The target is the PTS lactose/cellobiose transporter subunit IIA from Latilactobacillus curvatus.

Target sequence: MENMEEISFNIITYSGQAKANVMAAIDASRKFTGDKAEIEALVTEARNHLKTAQESHFKVLSQYAKDQVNIIDPLYMHAEDQMMSAETFLDFANELIETNIALYELRGRLK

Starting nanobody, numbered sequentially rather than by an antibody scheme: DVQLQASGGGSVQAGGSLRLSCVASQNVSSLEIVGWYRQVPGSQRERVALIFGGRAIYAGSVEGRFTISRDNAKNSIYLQMNNLKPEDSAVYYCRALDMGNYWGQGTQVTVSS

Backbone model:
């Protein structure tokens, strides 16, 4: 029987790992020199961590449905907030990365 | 990785007080969750107190007697334990979560009747 506390911690941890990879991808895009490989690898890792968090979230939903229990758990609510924050952050970061790449290309034309 | 160093355990008579300290290798204000757990030999670790999202939660058996706090200037997490009871005797562990899941070394608390 899986511990609800540990599921919540897993969601938080994987969401944090996703955010860290996103921050690194943004930083790499600010230093972009023409090769997207590092940026794409970091974004892919972020998506994989986020997928793991989402799978853990689904385990909680399945357990609540199975047990027919309506429990308000502040730790789990915090875990959901962290996961949604990571999802939103990744979406915004993709737009910022594209902007940074476009800025690099524009600077190349102005020379 | 976060490294955690717990201290402050010892022996005390019932009704006494102890303060546990846990020093982190990273800024404690950046840690998403910090807390204290305890373990009696032969049992699983049980949650004593957590801080997350600017709030603290406590196990029912310690509520009103224990206070968890965080001191960002000293990079430390504390557990103030008042009105100690023999059933509070255990090894106490600090825990932190952010991108990983980190545990400190245990510190023994022994409460004699």
């Amino acid at each position: 029987m899986e511990n609800m506390e540990e599921i919540s911690f897993n969601i938080i941890t994987y969401s944090g790992q996703a955010k860290a990879n996103v921050m690194a991808a943004i930083d790499a895009s600010r230093k972009f020199t023409g090769d997207k490989a590092e940026i794409e690898a970091l974004v892919t890792e972020a998506r994989n961590h986020l997928k793991t968090a989402q799978e853990s979230h689904f385990k909680v939903l399945s357990q609540y449905a199975k047990d027919q229990v309506n429990i308000i758990d502040p730790l789990y609510m915090h875990a959901e907030d962290q996961m949604m924050s990571a999802e939103t952050f990744l979406d915004f970061a993709n737009e910022l990365i594209e902007t940074n790449i476009a800025l690099y290309e524009l600077r190349g034309r102005l020379k | 990785d976060v490294q955690l160093q717990a201290s402050g355990g010892g022996s005390v008579q019932a009704g006494g007080s102890l303060r546990l300290s846990c020093v982190a290798s990273q800024n404690v204000s950046s840690l998403e969750i910090v807390g204290w757990y305890r373990q009696v030999p032969g049992s699983q670790r049980e949650r004593v107190a957590l801080i997350f999202g600017g709030r603290a939660i406590y196990a029912g058996s310690v509520e009103g007697r224990f206070t968890i706090s965080r001191d960002n200037a000293k990079n430390s997490i504390y557990l103030q334990m008042n009105n100690l009871k023999p059933e509070d005797s255990a090894v106490y562990y600090c825990r932190a979560l952010d991108m990983g899941n980190y545990w400190g070394q245990g510190t023994q608390v022994t409460v004699s009747s």

All structures and binding effects described here are computed predictions, not measurements.

## Variant 1: D98H

What does D98H do in the binder's CDR3?

Result: It is predicted to be neutral. Asp98 only grazes target Ile12 and Thr13, and histidine finds no lasting partner. Binder Glu32 loses contact with target Ile12 and Gln82 and its hydrogen bond to His78, at no evident cost. The starting design remains the template for further mutations.

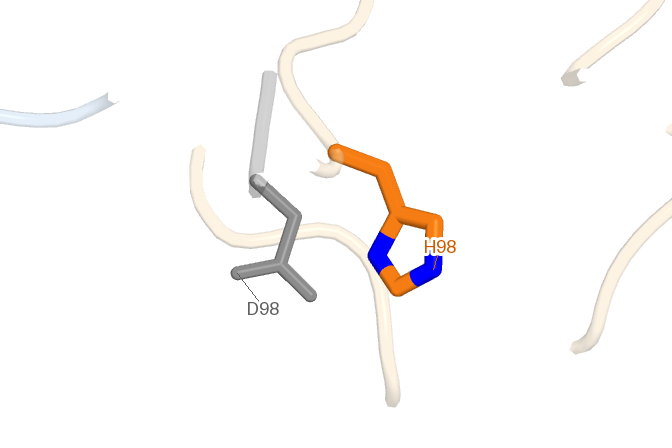
D98H, with the old side chain gray and the new one orange; target residues, blue in the close-ups, are too distant to appear here. In every panel, a dashed line is a polar contact in that particular model; the text counts only contacts that most of the models share.

## Variant 2: I33V

How does the binder respond to I33V in CDR1?

Result: The variant ranks better and becomes the template. Ile33 rests against target Phe9 and Ile12; valine keeps only Phe9, while binder Leu97 gains contact with target Thr13. Being one carbon smaller but still hydrophobic, valine may let the neighboring loop settle against the helix.

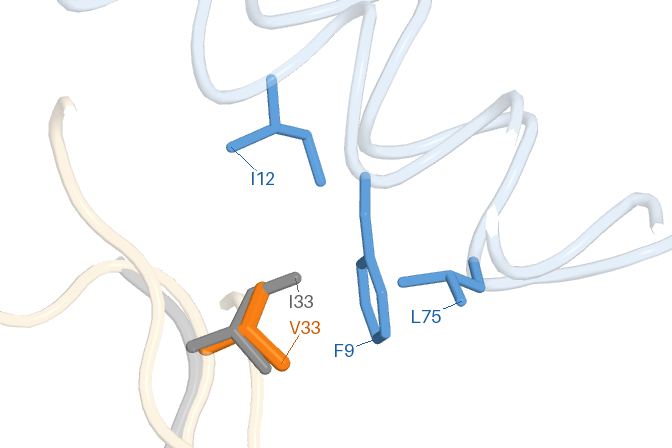
I33V with target Phe9, Ile12 and Leu75.

## Variant 3: R95W

What happens with R95W, at the base of CDR3?

Result: It is predicted to be highly damaging and is dropped. Arg95 forms salt bridges with target Glu5 and Glu6 and lies against Phe9. With tryptophan, the binder cannot be placed reliably, plausibly because a bulky, uncharged ring cannot pair with those glutamates.

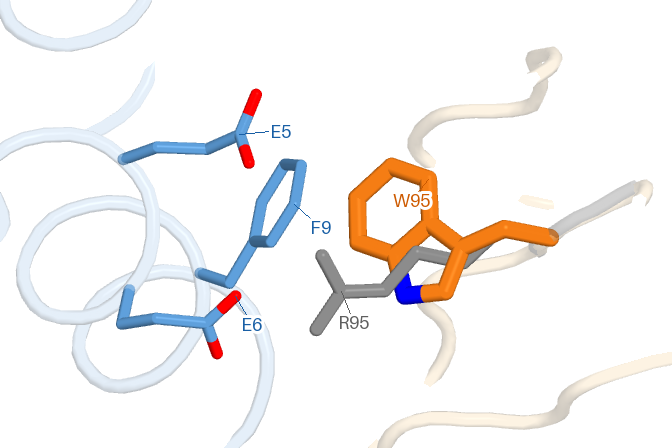
R95W laid onto the template's pose, with target Glu5, Glu6 and Phe9.

## Variant 4: L97I

Does moving a side-chain branch in CDR3, through L97I, matter?

Result: The mutation is predicted to improve binding and joins the template. Isoleucine keeps the contact with target Phe9 and trades Thr13 for Ile12, a more hydrophobic partner that may suit it better. Binder Leu50 meanwhile loses contact with target Leu75.

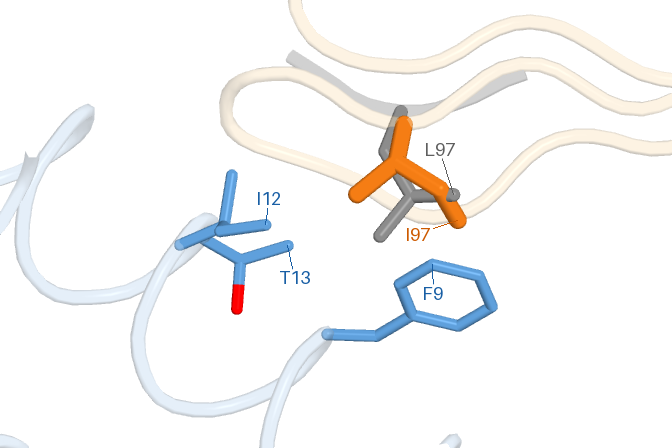
L97I with target Phe9, Ile12 and Thr13.

## Variant 5: R55F

What comes of putting an aromatic ring in CDR2 with R55F?

Result: The ranking hardly moves, and the template keeps Arg55. Phenylalanine sits against target Pro74, which arginine only brushes, and binder Arg47 gains packing against target Glu5. These added contacts bring no clear predicted benefit.

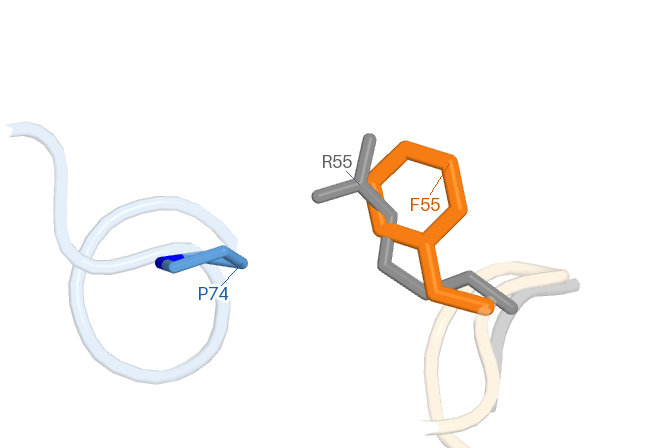
R55F beside target Pro74.

## Variant 6: G53L

How does G53L, which adds a side chain in CDR2, fare?

Result: It ranks worse, so Gly53 stays. Leucine leans on target His78, which glycine scarcely reaches. However, binder Glu32 loses packing against target His78 and Gln82, and binder Arg95 loses its salt bridge to target Glu5. The added bulk may nudge the binder away from existing contacts.

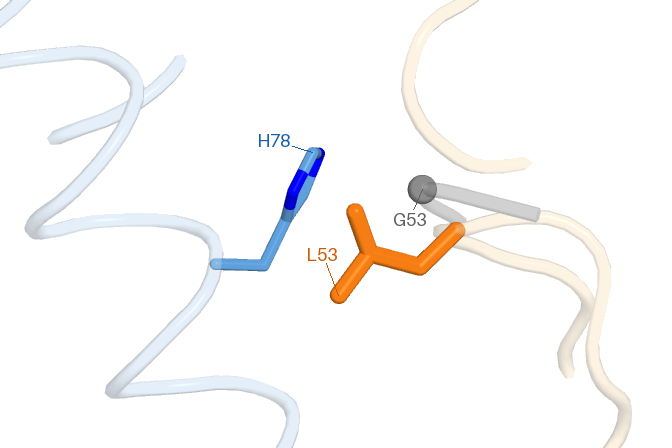
G53L beside target His78.

## Variant 7: G53N

What about a polar residue at the same site, G53N?

Result: This is predicted to be tolerated, without a gain, and is not adopted. Asparagine also makes fuller contact with target His78 than glycine does, but costs no contacts elsewhere. The site evidently has room for some side chains.

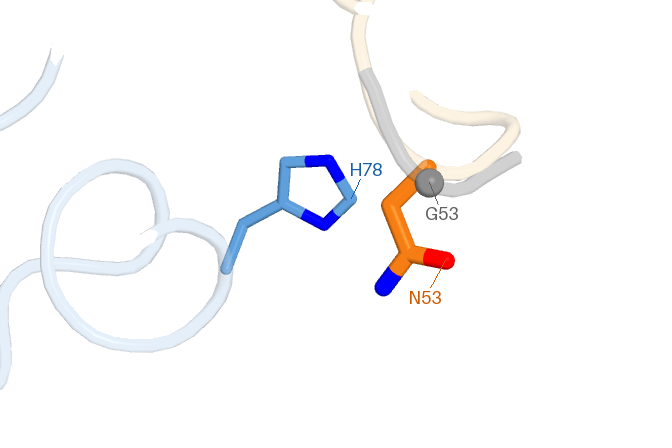
G53N beside target His78.

## Variant 8: D98H

How does D98H behave now that the template carries Val33 and Ile97?

Result: Again it is predicted to be neutral, and Asp98 stays. Both residues merely skim target Ile12 and Thr13, suggesting that the negative charge at this CDR3 position contributes little.

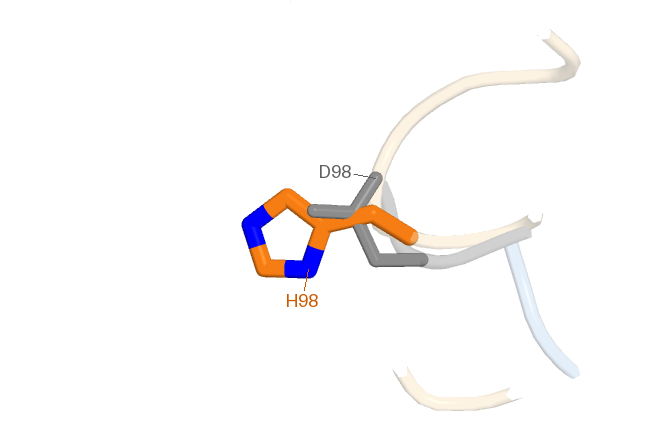
D98H on the updated template, with no target residue near enough to draw.

## Variant 9: V33D

What is the effect of a charge in CDR1, through V33D?

Result: The variant ranks far worse and is discarded. Val33 contacts target Phe9, whereas the aspartate variant has no dependable modelled placement. Burying a carboxylate against this hydrophobic surface would probably strip away its water with nothing to compensate.

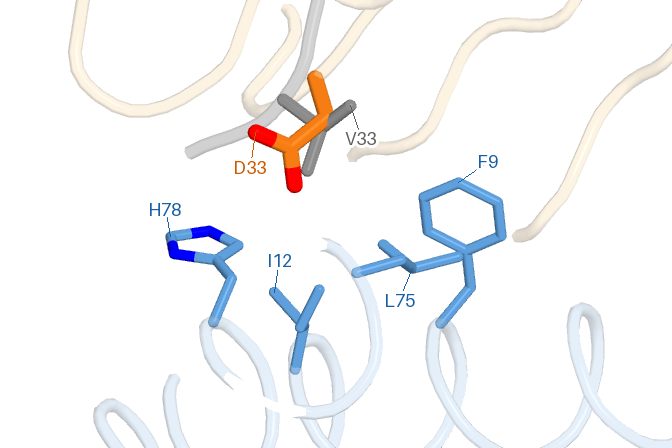
V33D with target Phe9, Ile12, Leu75 and His78.

## Variant 10: F52E

How does F52E in CDR2 compare with the template?

Result: It is predicted to impair binding severely, so Phe52 is retained. The ring spans target Pro74, Leu75 and His78. Glutamate still reaches the latter two but loses Pro74, and its flexible, charged side chain is probably a poor substitute for a broad nonpolar face.

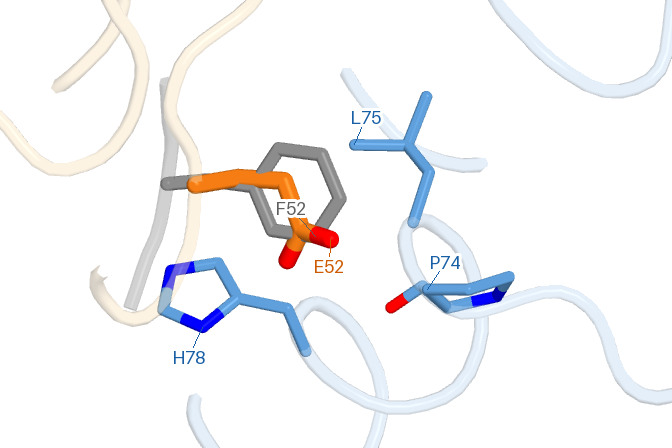
F52E with target Pro74, Leu75 and His78.

## Variant 11: G53M

What does the flexible side chain of G53M do in CDR2?

Result: It is predicted to be deleterious and is not kept. Methionine presses against target His78 and, as with leucine, binder Arg95 loses its salt bridge to target Glu5. Since asparagine is tolerated, the trouble may lie with larger hydrophobic groups rather than with losing glycine.

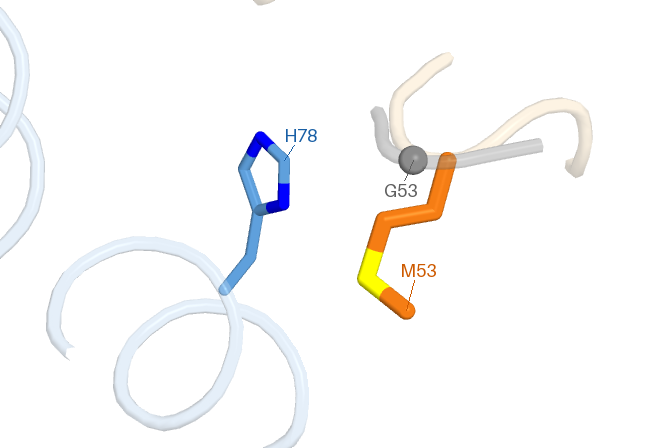
G53M beside target His78.

## Variant 12: S30R and M99L

What follows from pairing S30R in CDR1 with M99L in CDR3?

Result: Together they rank about level with the template, and neither is adopted. Binder position 30 has no stable target contact either way. Leu99 preserves methionine's packing against target Gly16 and Gln17 and the backbone hydrogen bond to Gln17, and also reaches Ala20.

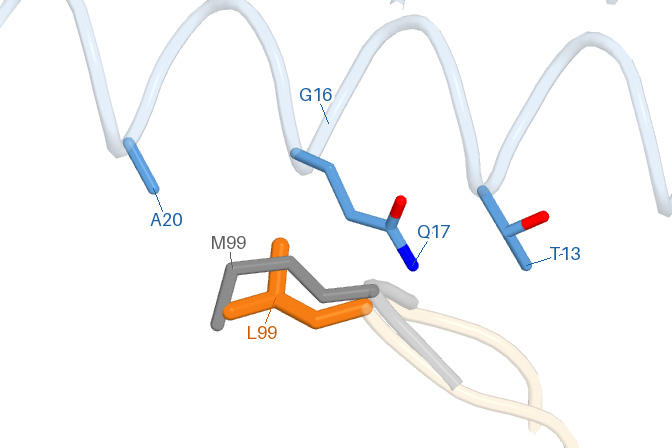
M99L with target Thr13, Gly16, Gln17 and Ala20.

## Variant 13: I97A and M99S

What if two CDR3 side chains shrink, through I97A and M99S?

Result: The pair is predicted to be advantageous, and both enter the template. Ala97 keeps target Phe9 but gives up Ile12, while Ser99 retains Gly16, Gln17 and the backbone hydrogen bond.

Elsewhere, binder Val33 and Leu50 gain contact with target Leu75, and binder Arg47 forms a salt bridge with target Asp73. The bridge from binder Arg95 to target Glu5 is lost, so it appears dispensable. A slimmer loop may let the binder reseat, though neither mutation can be credited alone.

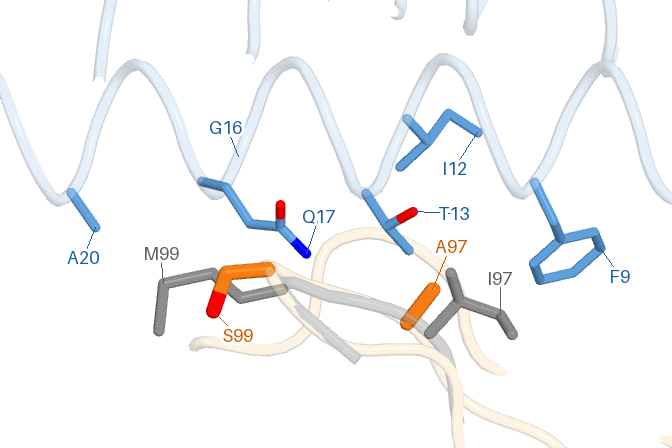
I97A and M99S with target Phe9, Ile12, Thr13, Gly16, Gln17 and Ala20.

## Variant 14: S99L and G100P

How do the adjacent CDR3 mutations S99L and G100P fare together?

Result: They rank far worse, leaving the template unchanged. Position 99 loses its hold on target Gly16 and Gln17, including the hydrogen bond. Pro100 only brushes target Asn10 and Thr13, much as glycine brushes Thr13. Binder Asn101 leaves target Phe9, although binder Ala97 gains target Ile12 and a backbone hydrogen bond to Thr13.

Leu99 is tolerated in variant 12, so proline's rigid backbone may be distorting the loop. However, the templates differ and G100P is not tested alone.

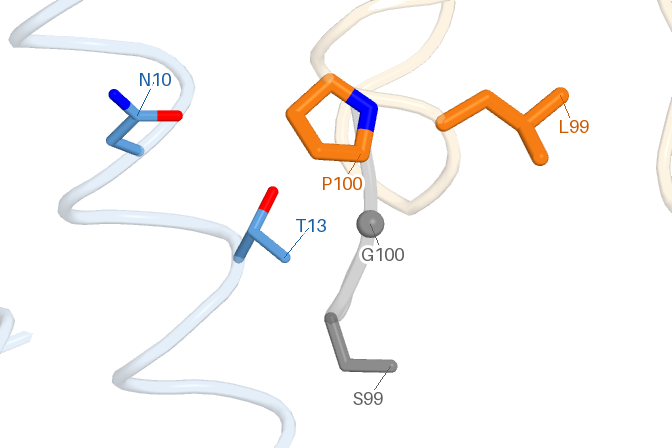
S99L and G100P with target Asn10 and Thr13, the old binder laid onto the new pose.

## Variant 15: R95I

What does a branched hydrophobic residue do in CDR3, through R95I?

Result: The mutation is predicted to be strongly deleterious and is rejected. Arg95 pairs with target Glu6 and rests on Phe9; with isoleucine, no trustworthy binding arrangement emerges. As with tryptophan, the missing charge is a plausible cause.

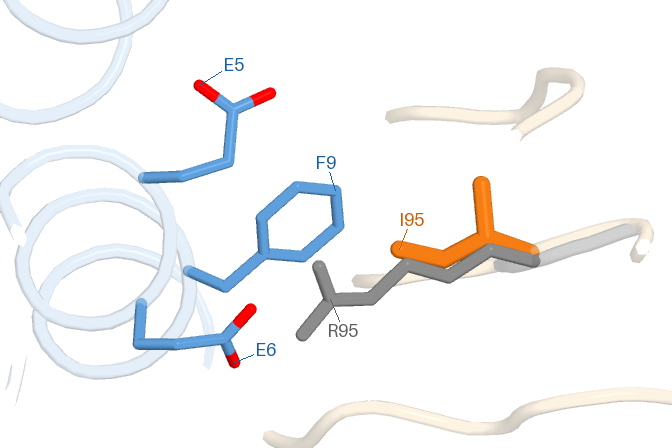
R95I laid onto the template's pose, with target Glu5, Glu6 and Phe9.

## Variant 16: R95Q

And what of R95Q, which is polar but uncharged?

Result: It also ranks far worse, and Arg95 stays. Glutamine still touches target Phe9, but the Glu6 salt bridge disappears and the binder shifts. Polarity alone seems unable to replace arginine's charge and reach.

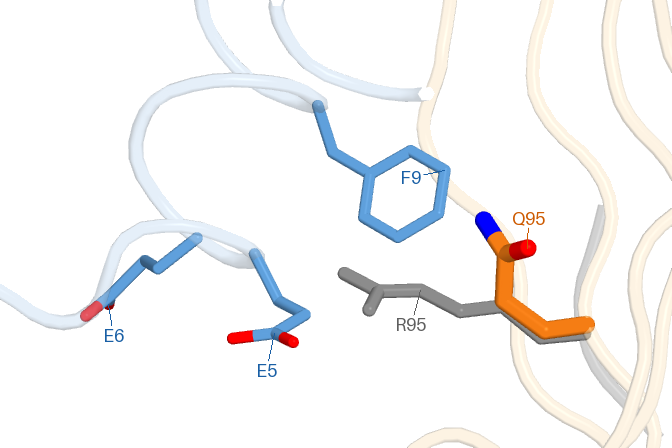
R95Q with target Glu5, Glu6 and Phe9.

## Which design ranks best overall?

Variant 13, carrying I33V, L97A and M99S relative to the start, ranks far better than the starting nanobody. Its interface is predicted with moderate confidence.

Final sequence: DVQLQASGGGSVQAGGSLRLSCVASQNVSSLEVVGWYRQVPGSQRERVALIFGGRAIYAGSVEGRFTISRDNAKNSIYLQMNNLKPEDSAVYYCRAADSGNYWGQGTQVTVSS

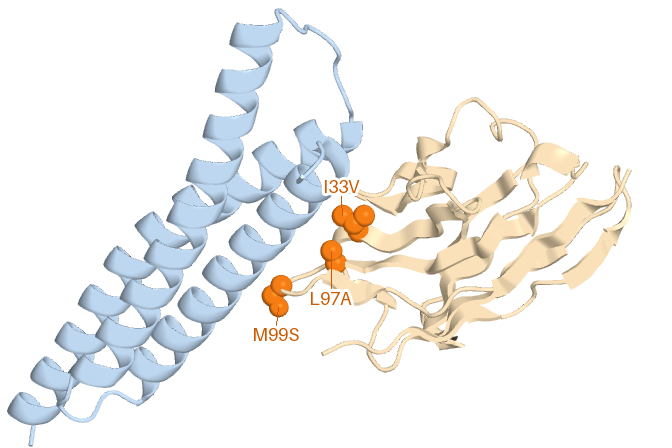
The final complex, with the target pale blue, the binder pale orange and side chains that differ from the start as orange spheres.

## What does this target want from a binder?

The predictions favor a long, positive side chain at binder position 95, where arginine meets target Glu6 and Phe9. They also favor a compact hydrophobe at 33, against target Phe9, Ile12 and Leu75, and an aromatic ring at 52, over target Pro74, Leu75 and His78. In CDR3 they prefer the small pair Ala97 and Ser99, with the backbone hydrogen bond to target Gln17 intact. Binder Glu32, Tyr37 and Arg47 add modelled polar contacts, though no variant tests them.

The predictions argue against uncharged replacements for Arg95, acidic residues at 33 or 52, bulky hydrophobes at 53, and Leu99 combined with Pro100.